Substitutions in a nanobody against an ABM domain-containing protein

The target, an ABM domain-containing protein or possibly one domain of it: MAETLEITTLRPAAGRTAKDFVEANADINAYLQRQPGFLWRRIVGTNDGRIIDIVAYDSLPHARAGAAGITGEMADSPVHATIDHDSVDWQITTALQYRM

The starting nanobody (VHH): QVQLQESGGGLVQPGGSLRLSCAASGRIFSNSIMSWFRQAPGKEREFVAVAIGDDDSTFYADSVQGRFTVSRDDAKNTVYLQMNSLKPEDTAVYYCAISKSPYSYSSYKYWGQGTQVTVSA

The two are predicted to dock like this:
């Protein structure tokens, strides 16, 4: 079954680091573990200082539901203060190829 | 460049219902994040509901859960908020918004002008 990937590219807020972003994600990680269809998450850094946050779900509806809860349930997460919101690029992606 | 126009507000008695509409003049992508917010006099703007896509991927503030339903008709570039069992504390200006990401409301790029909902005995 093809995974649905939610991919967010961002930079840390002024005065913050990628480590700050990762540390501020404790409540988001717990939230994601409760979401139907959640499979795995990878947070990676690029050599130009961006963060790529990849969340995998088993379906598009589950990925959309997970994202909706970030807006509502997780609105007070400390993670938001670590993000340069103008830098954010967010997509729910469609698998064009799936190979094991 | 997306313009949003809310409609359907008005005066209603406690326990009544209203249906708000938000029409977009620009293109809405299938994964666009469409939300309702409200602002009561003297208070901060607060989240009400969000819909991502047209497949009932929705989330609601605790204060409206079970009473309000958000839906989308992407063919008509319109999002709706059905408000049932209205209470005086629901009195506010209601805004629709489109965001590029599911983060805080500061990441919402396009906002409507608002529509007044007043719930009064």
């Amino acid at each position: 079954m093809a995974e649905t990937l939610e991919i967010t590219t961002l930079r840390p807020a002024a005065g913050r680091t990628a480590k700050d972003f990762v540390e501020a994600n404790a409540d988001i990680n717990a939230y994601l573990q409760r979401q139907p269809g959640f499979l795995w998450r990878r947070i990676v850094g690029t050599n130009d200082g961006r963060i790529i946050d990849i969340v995998a779900y088993d379906s598009l509806p589950h990925a959309r539901a997970g994202a909706a809860g970030i807006t509502g349930e997780m609105a007070d997460s400390p993670v938001h203060a670590t993000i340069d919101h103008d830098s954010v690029d967010w997509q729910i992606t469609t698998a064009l190829q799936y190979r094991m | 460049q997306v313009q949003l126009q809310e409609s359907g507000g008005g005066l209603v008695q406690p326990g009544g219902s209203l249906r708000l509409s938000c029409a977009a003049s620009g293109r809405i992508f299938s994964n666009s994040i469409m939300s309702w917010f409200r602002q009561a006099p003297g208070k901060e703007r607060e989240f009400v509901a969000v819909a991502i896509g047209d497949d009932d991927s929705t989330f609601y503030a605790d204060s409206v859960q079970g009473r309000f339903t958000v839906s989308r008709d992407d063919a008509k570039n319109t999002v709706y908020l059905q408000m049932n069992s209205l209470k005086p504390e629901d009195t506010a200006v209601y805004y629709c918004a489109i965001s590029k990401s599911p983060y805080s409301y500061s990441s919402y790029k396009y906002w409507g002008q608002g529509t007044q909902v007043t719930v009064s005995a």

The site spanned helices and neighbouring strands of the target. At the start, the binder's CDR2 lay against the helical stretch carrying Arg64, Ala67 and Ala68, and its framework residue Phe47 rested on Thr71 and Gly72. CDR1 reached the target's Arg64 and the strand residue Trp90. CDR3 also met Trp90, along with Ala67, Ile70, His80 and Ile83.

Residues are numbered sequentially along each chain, without an antibody numbering scheme. All structures and outcomes here were computed, and none was tested in the laboratory. Each design was made from the best design so far and compared with it.

1. The first design changed asparagine 31 to aspartate in CDR1 and serine 57 to asparagine in CDR2. Both original residues met the target's Arg64, Asn31 through a hydrogen bond and Ser57 through packing. The pair was predicted to impair binding and was dropped. No reliable placement on the target emerged, so the new contacts are unknown. Aspartate might seem a natural partner for arginine, but it lacks the amide's hydrogen bond donor, and asparagine needs more room than serine. Either substitution, or both, could have been responsible.

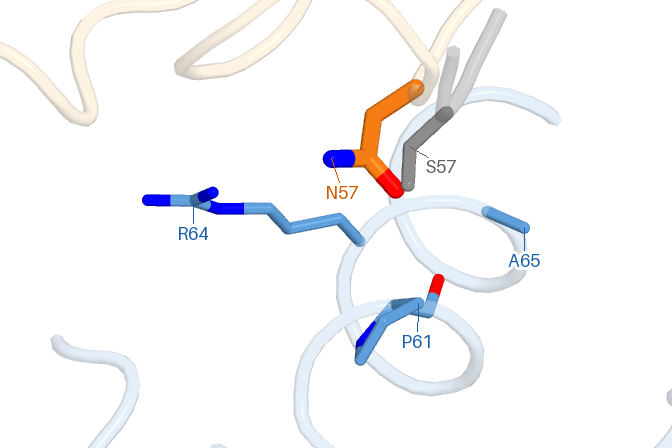
Serine 57 to asparagine near the target's Pro61, Arg64 and Ala65, with the old side chain in gray, the new one in orange and target residues in blue. In every panel, a dashed line is a polar contact in that particular model; the text counts only contacts that most of the models share.

2. In CDR3, serine 101 was changed to proline. The serine had packed against the target's Trp90. This design was a poorer predicted binder, and the starting sequence stayed in place. Its binding geometry was uncertain. Proline removes a backbone NH and restricts the chain, and directly before the binder's Pro102 it may have forced the loop out of the shape that fitted against the tryptophan.

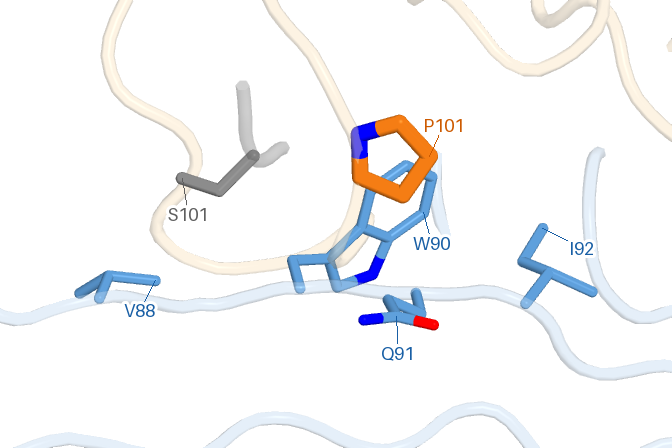
Serine 101 to proline, overlaid on the earlier design's pose, with the target's Val88, Trp90 and Ile92.

3. Further along CDR3, serine 104, which only grazed the target's His85, was changed to glycine. Predicted affinity was essentially unchanged, and the substitution was not carried forward. The glycine brushed the target's His80, while the binder's Ser101 lost its packing on Trp90. The serine side chain apparently contributed little in this setting, and any benefit from a more flexible loop may have been offset by the lost contact.

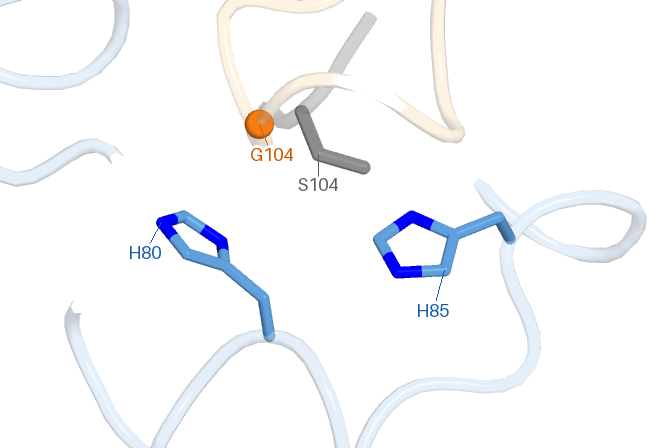
Serine 104 to glycine beside the target's His80 and His85.

4. Aspartate 55 to glycine removed a CDR2 side chain that had formed a salt bridge with the target's Arg64. The design came out about level in the prediction and was not kept. Its pose was too uncertain to show what took the bridge's place. The result suggests that this particular charge pair was dispensable, as exposed salt bridges often are, since water competes for both partners. The binder also still had an aspartate next door at position 54.

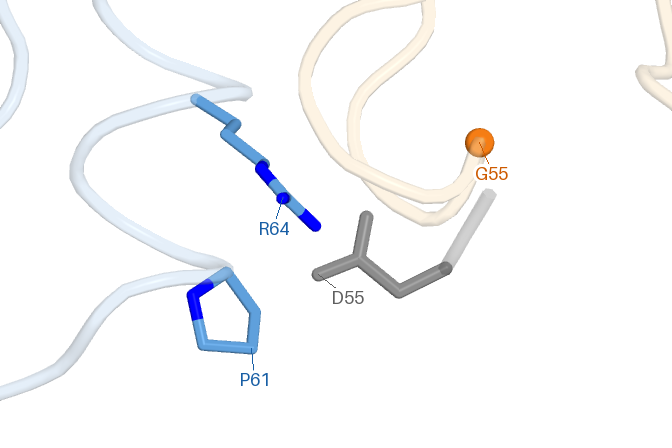
Aspartate 55 to glycine, superimposed on the earlier design's pose, near the target's Pro61 and Arg64.

5. Next came tyrosine 103 to threonine in CDR3, where the aromatic side chain had packed against the target's Ile70, His80 and Ile83. Predicted affinity was lower, so the tyrosine stayed. The variant could not be placed with confidence. Threonine retains a hydroxyl but is much shorter and has no ring, so it probably could not span the two isoleucines and the histidine, leaving a largely nonpolar patch uncovered.

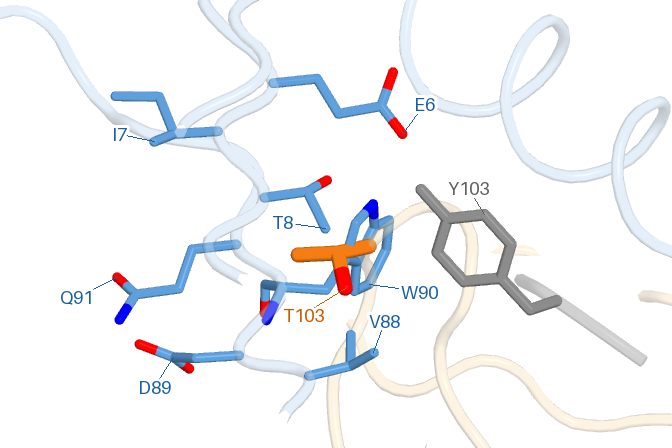
Tyrosine 103 to threonine, laid onto the earlier design's pose, with target residues including Glu6, Thr8, Val88 and Trp90.

6. In CDR1, isoleucine 33 was changed to proline. The isoleucine had rested against the target's Trp90. This design came out behind in the prediction and was discarded. There was no dependable pose from which to read contacts. A branched hydrocarbon suits the broad surface of an indole ring, whereas proline reaches less far and may also have distorted the backbone where CDR1 runs into the framework.

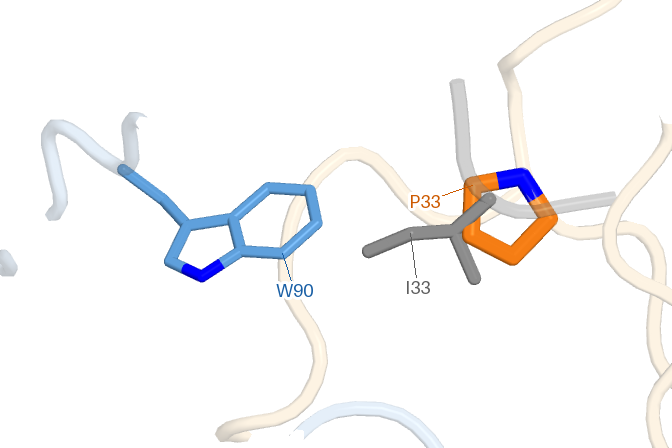
Isoleucine 33 to proline next to the target's Trp90.

7. Glycine 53 to glutamate put an acidic side chain at a CDR2 position that had made only slight contact with the target's Arg64. The substitution was predicted to weaken binding and was left behind. The model did not settle on a clear arrangement, so there was no evidence of a new salt bridge. The position may have had no room for a long side chain, or the turn may have needed glycine's backbone freedom. A third consecutive acid, ahead of the binder's Asp54 and Asp55, could also have added repulsion within the loop.

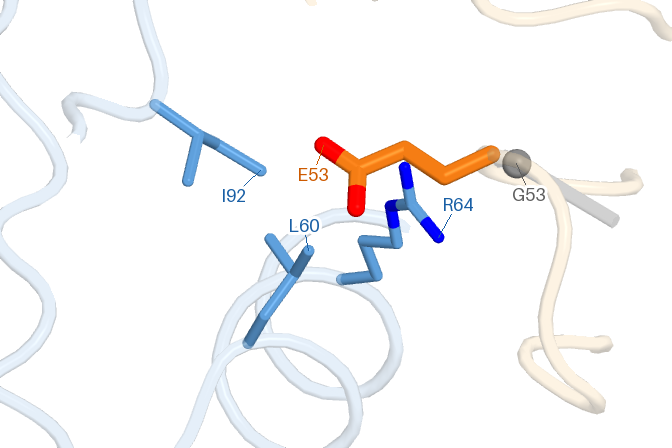
Glycine 53 to glutamate, set on the earlier design's pose, with the target's Leu60, Arg64 and Ile92.

8. This design combined valine 50 to alanine in CDR2 with proline 102 to phenylalanine in CDR3. Val50 had packed on the target's Ala68, and Pro102 on Ala67, Ile70 and Trp90. The result was a poorer predicted binder, and the starting sequence remained the best design so far. The new contacts could not be assigned reliably. Alanine may have left a gap over the helix, and phenylalanine may have been too large for the space between helix and tryptophan, but the two effects could not be separated.

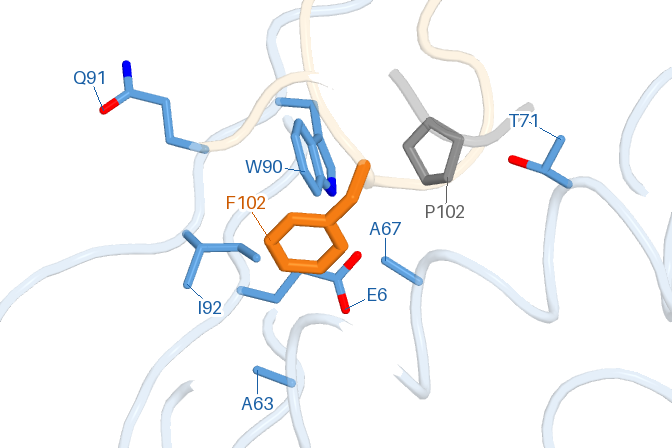
Proline 102 to phenylalanine, overlaid on the earlier design's pose, among target residues including Ala67, Thr71, Trp90 and Ile92.

9. Serine 57 to alanine took the hydroxyl off a CDR2 residue that had packed against the target's Arg64. The design came out ahead in the prediction and became the best design so far. Ala57 kept the contact with Arg64, and elsewhere the binder's Asn31 gained packing on the target's Ile92, as did Val50 on Thr71. Much of an arginine side chain is hydrocarbon, and a methyl group can lie against it without burying a polar atom. That may have let the binder sit closer, and it is consistent with the result for the larger, polar asparagine in design 1, although that design had a second substitution.

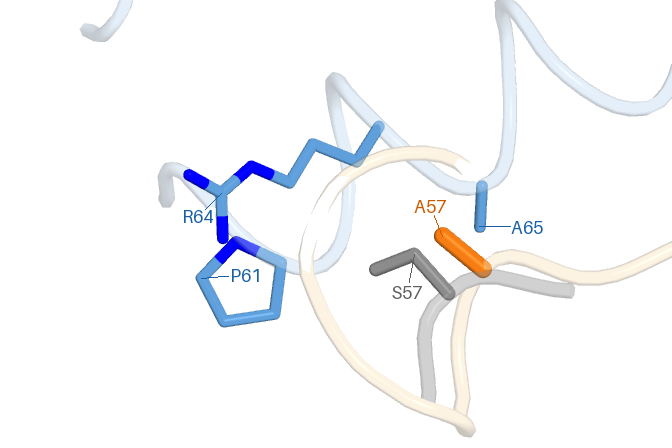
Serine 57 to alanine beside the target's Pro61, Arg64 and Ala65.

10. Two CDR3 substitutions were made together, serine 101 to asparagine and serine 104 to glycine. In the best design so far, Ser101 lightly touched the target's Val88 and Trp90, and Ser104 just reached His80 and His85. The pair was predicted to improve binding, and both were carried forward. Asn101 packed on Val88 and Trp90, while Gly104 only skimmed His80. The binder also gained a hydrogen bond from Tyr103 to the target's Thr8, packing of Pro102 on Thr71, and a salt bridge from Asp55 to Arg64. Asparagine plausibly filled more space than serine without constraining the backbone as proline would. The glycine had been neutral alone in design 3, but in a different background, so this comparison could not divide the credit.

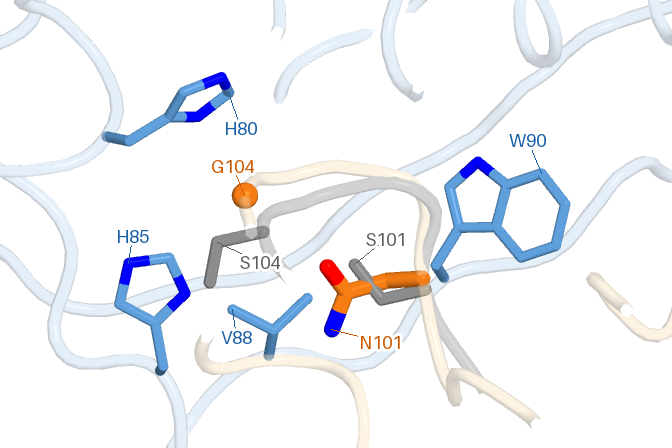
Serine 101 to asparagine and serine 104 to glycine, with the target's His80, His85, Val88 and Trp90.

11. Isoleucine 52 to valine shortened a CDR2 side chain that had lain across the target's Arg64, Ala67 and Ala68. Predicted affinity was higher, and the valine was retained. It packed on the same residues, so the contacts did not explain the gain. One possibility is that a branched side chain with one carbon fewer fitted more comfortably against this closely approached helix.

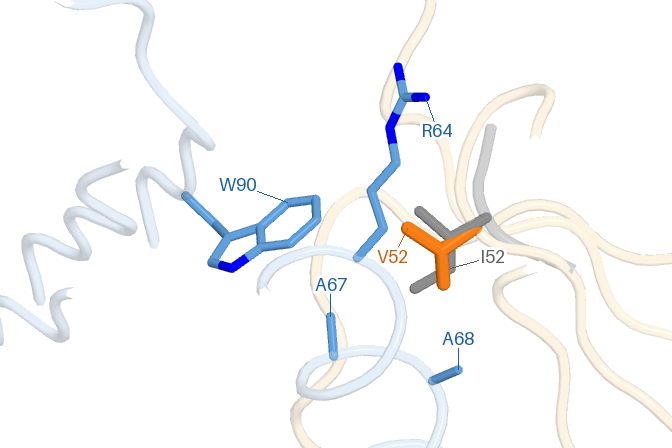
Isoleucine 52 to valine with the target's Arg64, Ala67, Ala68 and Trp90.

12. Near the base of CDR3, serine 99 was changed to alanine. The serine had made no consistent contact with the target. This was a better predicted binder and took over as the best design so far. Ala99 also stayed clear of the target, but the binder's Ser106 gained a hydrogen bond to the target's His85. The effect was presumably indirect, with alanine perhaps helping the loop settle into its bound shape.

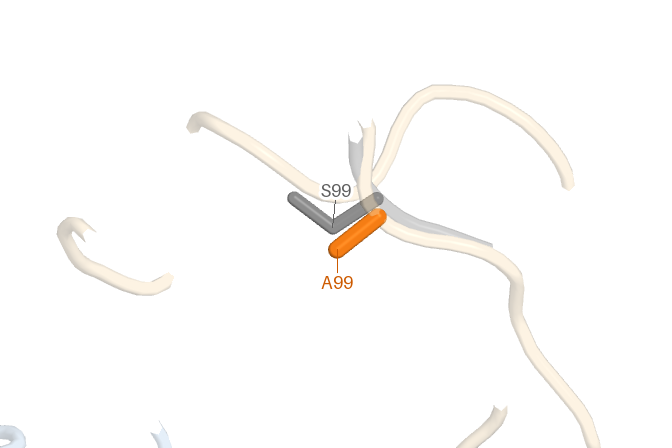
Serine 99 to alanine, with no target residue close enough to be drawn.

13. Tyrosine 105 to arginine replaced another CDR3 residue that had no regular partner on the target. The prediction showed no real difference, and the tyrosine was kept. Arg105 made only a glancing contact with the target's Ala75, which offers no side-chain charge to pair with. The position probably lay too far toward the edge of the interface for the exchange to matter.

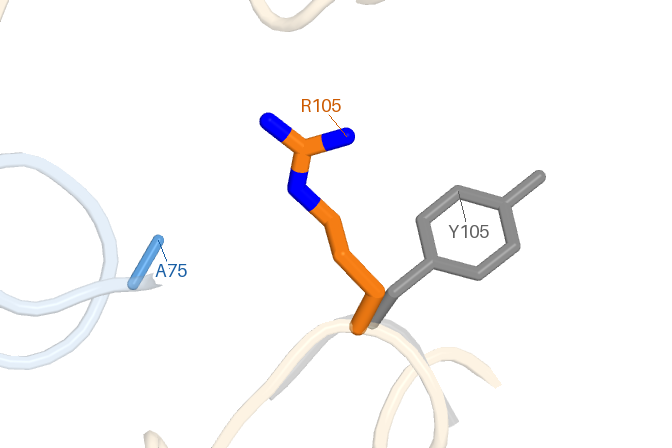
Tyrosine 105 to arginine near the target's Ala75.

14. Glycine 104 to serine restored the starting residue at a CDR3 position where the glycine had been just in touch with the target's His80. The design fell behind in the prediction, so the glycine stayed. Ser104 packed on the target's His85, and the backbone of the binder's Tyr103 gained a hydrogen bond to His80. However, Tyr103 lost its backbone hydrogen bond to His85 and its packing on Ile83, and the binder's Ser106 lost its bond to His85. The serine seems to have gained its own contact by displacing its neighbours. Set beside design 3, this suggests that glycine helped only once other substitutions had adjusted the fit.

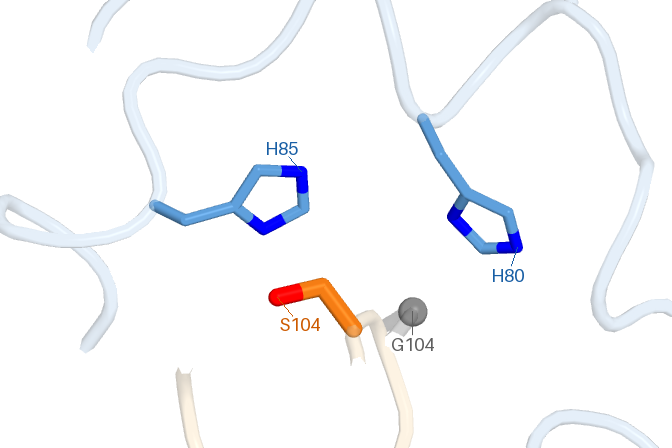
Glycine 104 to serine beside the target's His80 and His85.

15. Serine 106, the CDR3 residue hydrogen-bonded to the target's His85, was changed to glutamate. Predicted binding held about steady, and the substitution was not adopted. Glu106 packed against His85 without the hydrogen bond. Either the packing compensated or the bond was worth little, which is a reason not to attribute the gain in design 12 to that bond alone.

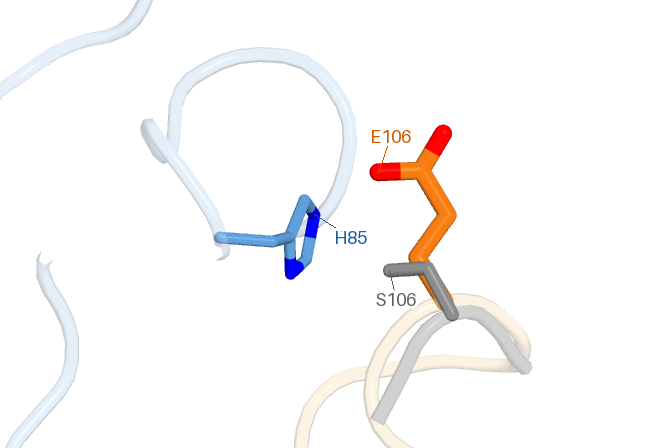
Serine 106 to glutamate next to the target's His85.

16. Serine 107 to alanine altered a CDR3 residue with no lasting target contact. The two versions were roughly even in the prediction, and the serine remained. Ala107 did not engage the target either. Unlike at position 99, removing the hydroxyl apparently did nothing useful for the loop.

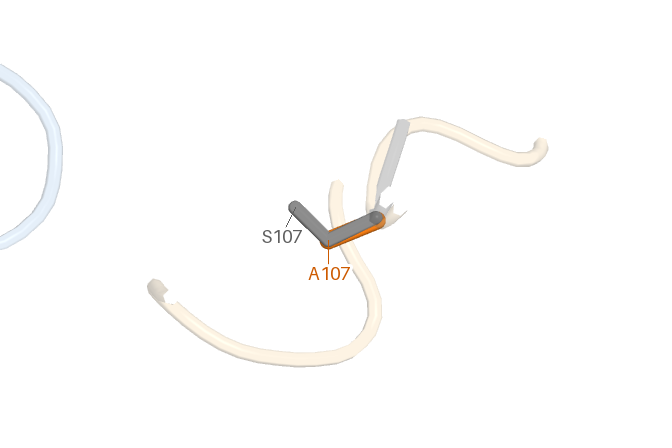
Serine 107 to alanine, with no target residue near enough to appear.

The best design overall was design 12: QVQLQESGGGLVQPGGSLRLSCAASGRIFSNSIMSWFRQAPGKEREFVAVAVGDDDATFYADSVQGRFTVSRDDAKNTVYLQMNSLKPEDTAVYYCAIAKNPYGYSSYKYWGQGTQVTVSA

It carried isoleucine 52 to valine, serine 57 to alanine, serine 99 to alanine, serine 101 to asparagine and serine 104 to glycine. It was a far better predicted binder than the starting nanobody, and its interface was modelled with confidence.

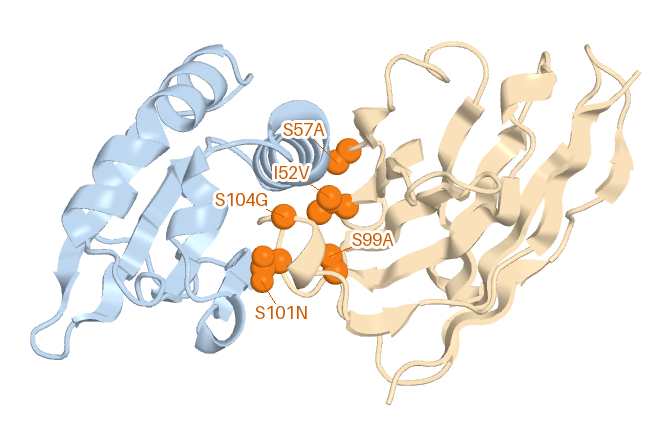
The whole final complex, with the target in pale blue, the binder in pale orange and the side chains that differ from the start as orange spheres.

Against the target's helix from Arg64 to Glu73, the predictions favor compact nonpolar side chains at binder positions 50, 52 and 57, here two valines and an alanine, flanked by Phe47 and Phe59, neither of which was varied. In the final model, the target's Arg64 also formed hydrogen bonds with the binder's Asn31 and the backbone of Ser30, and a salt bridge with Asp54. Designs that added another acid nearby, at 31 or 53, had lower predicted affinity, though the one at 31 was not tried alone.

Around the target's Trp90, the predictions favor the binder's Ile33, Asn101, Pro102 and Tyr103. The tyrosine had the widest reach, packing also on the target's Ile70, His80 and Ile83 and hydrogen-bonding to Thr8 and, through its backbone, to His85. Glycine at 104 and alanine at 99 appeared to support this loop, while positions 105 to 107 tolerated the substitutions tried. The predictions argue against proline at 33 or 101, a short side chain at 103, serine at 104 in the final loop, and alanine at 50 combined with phenylalanine at 102.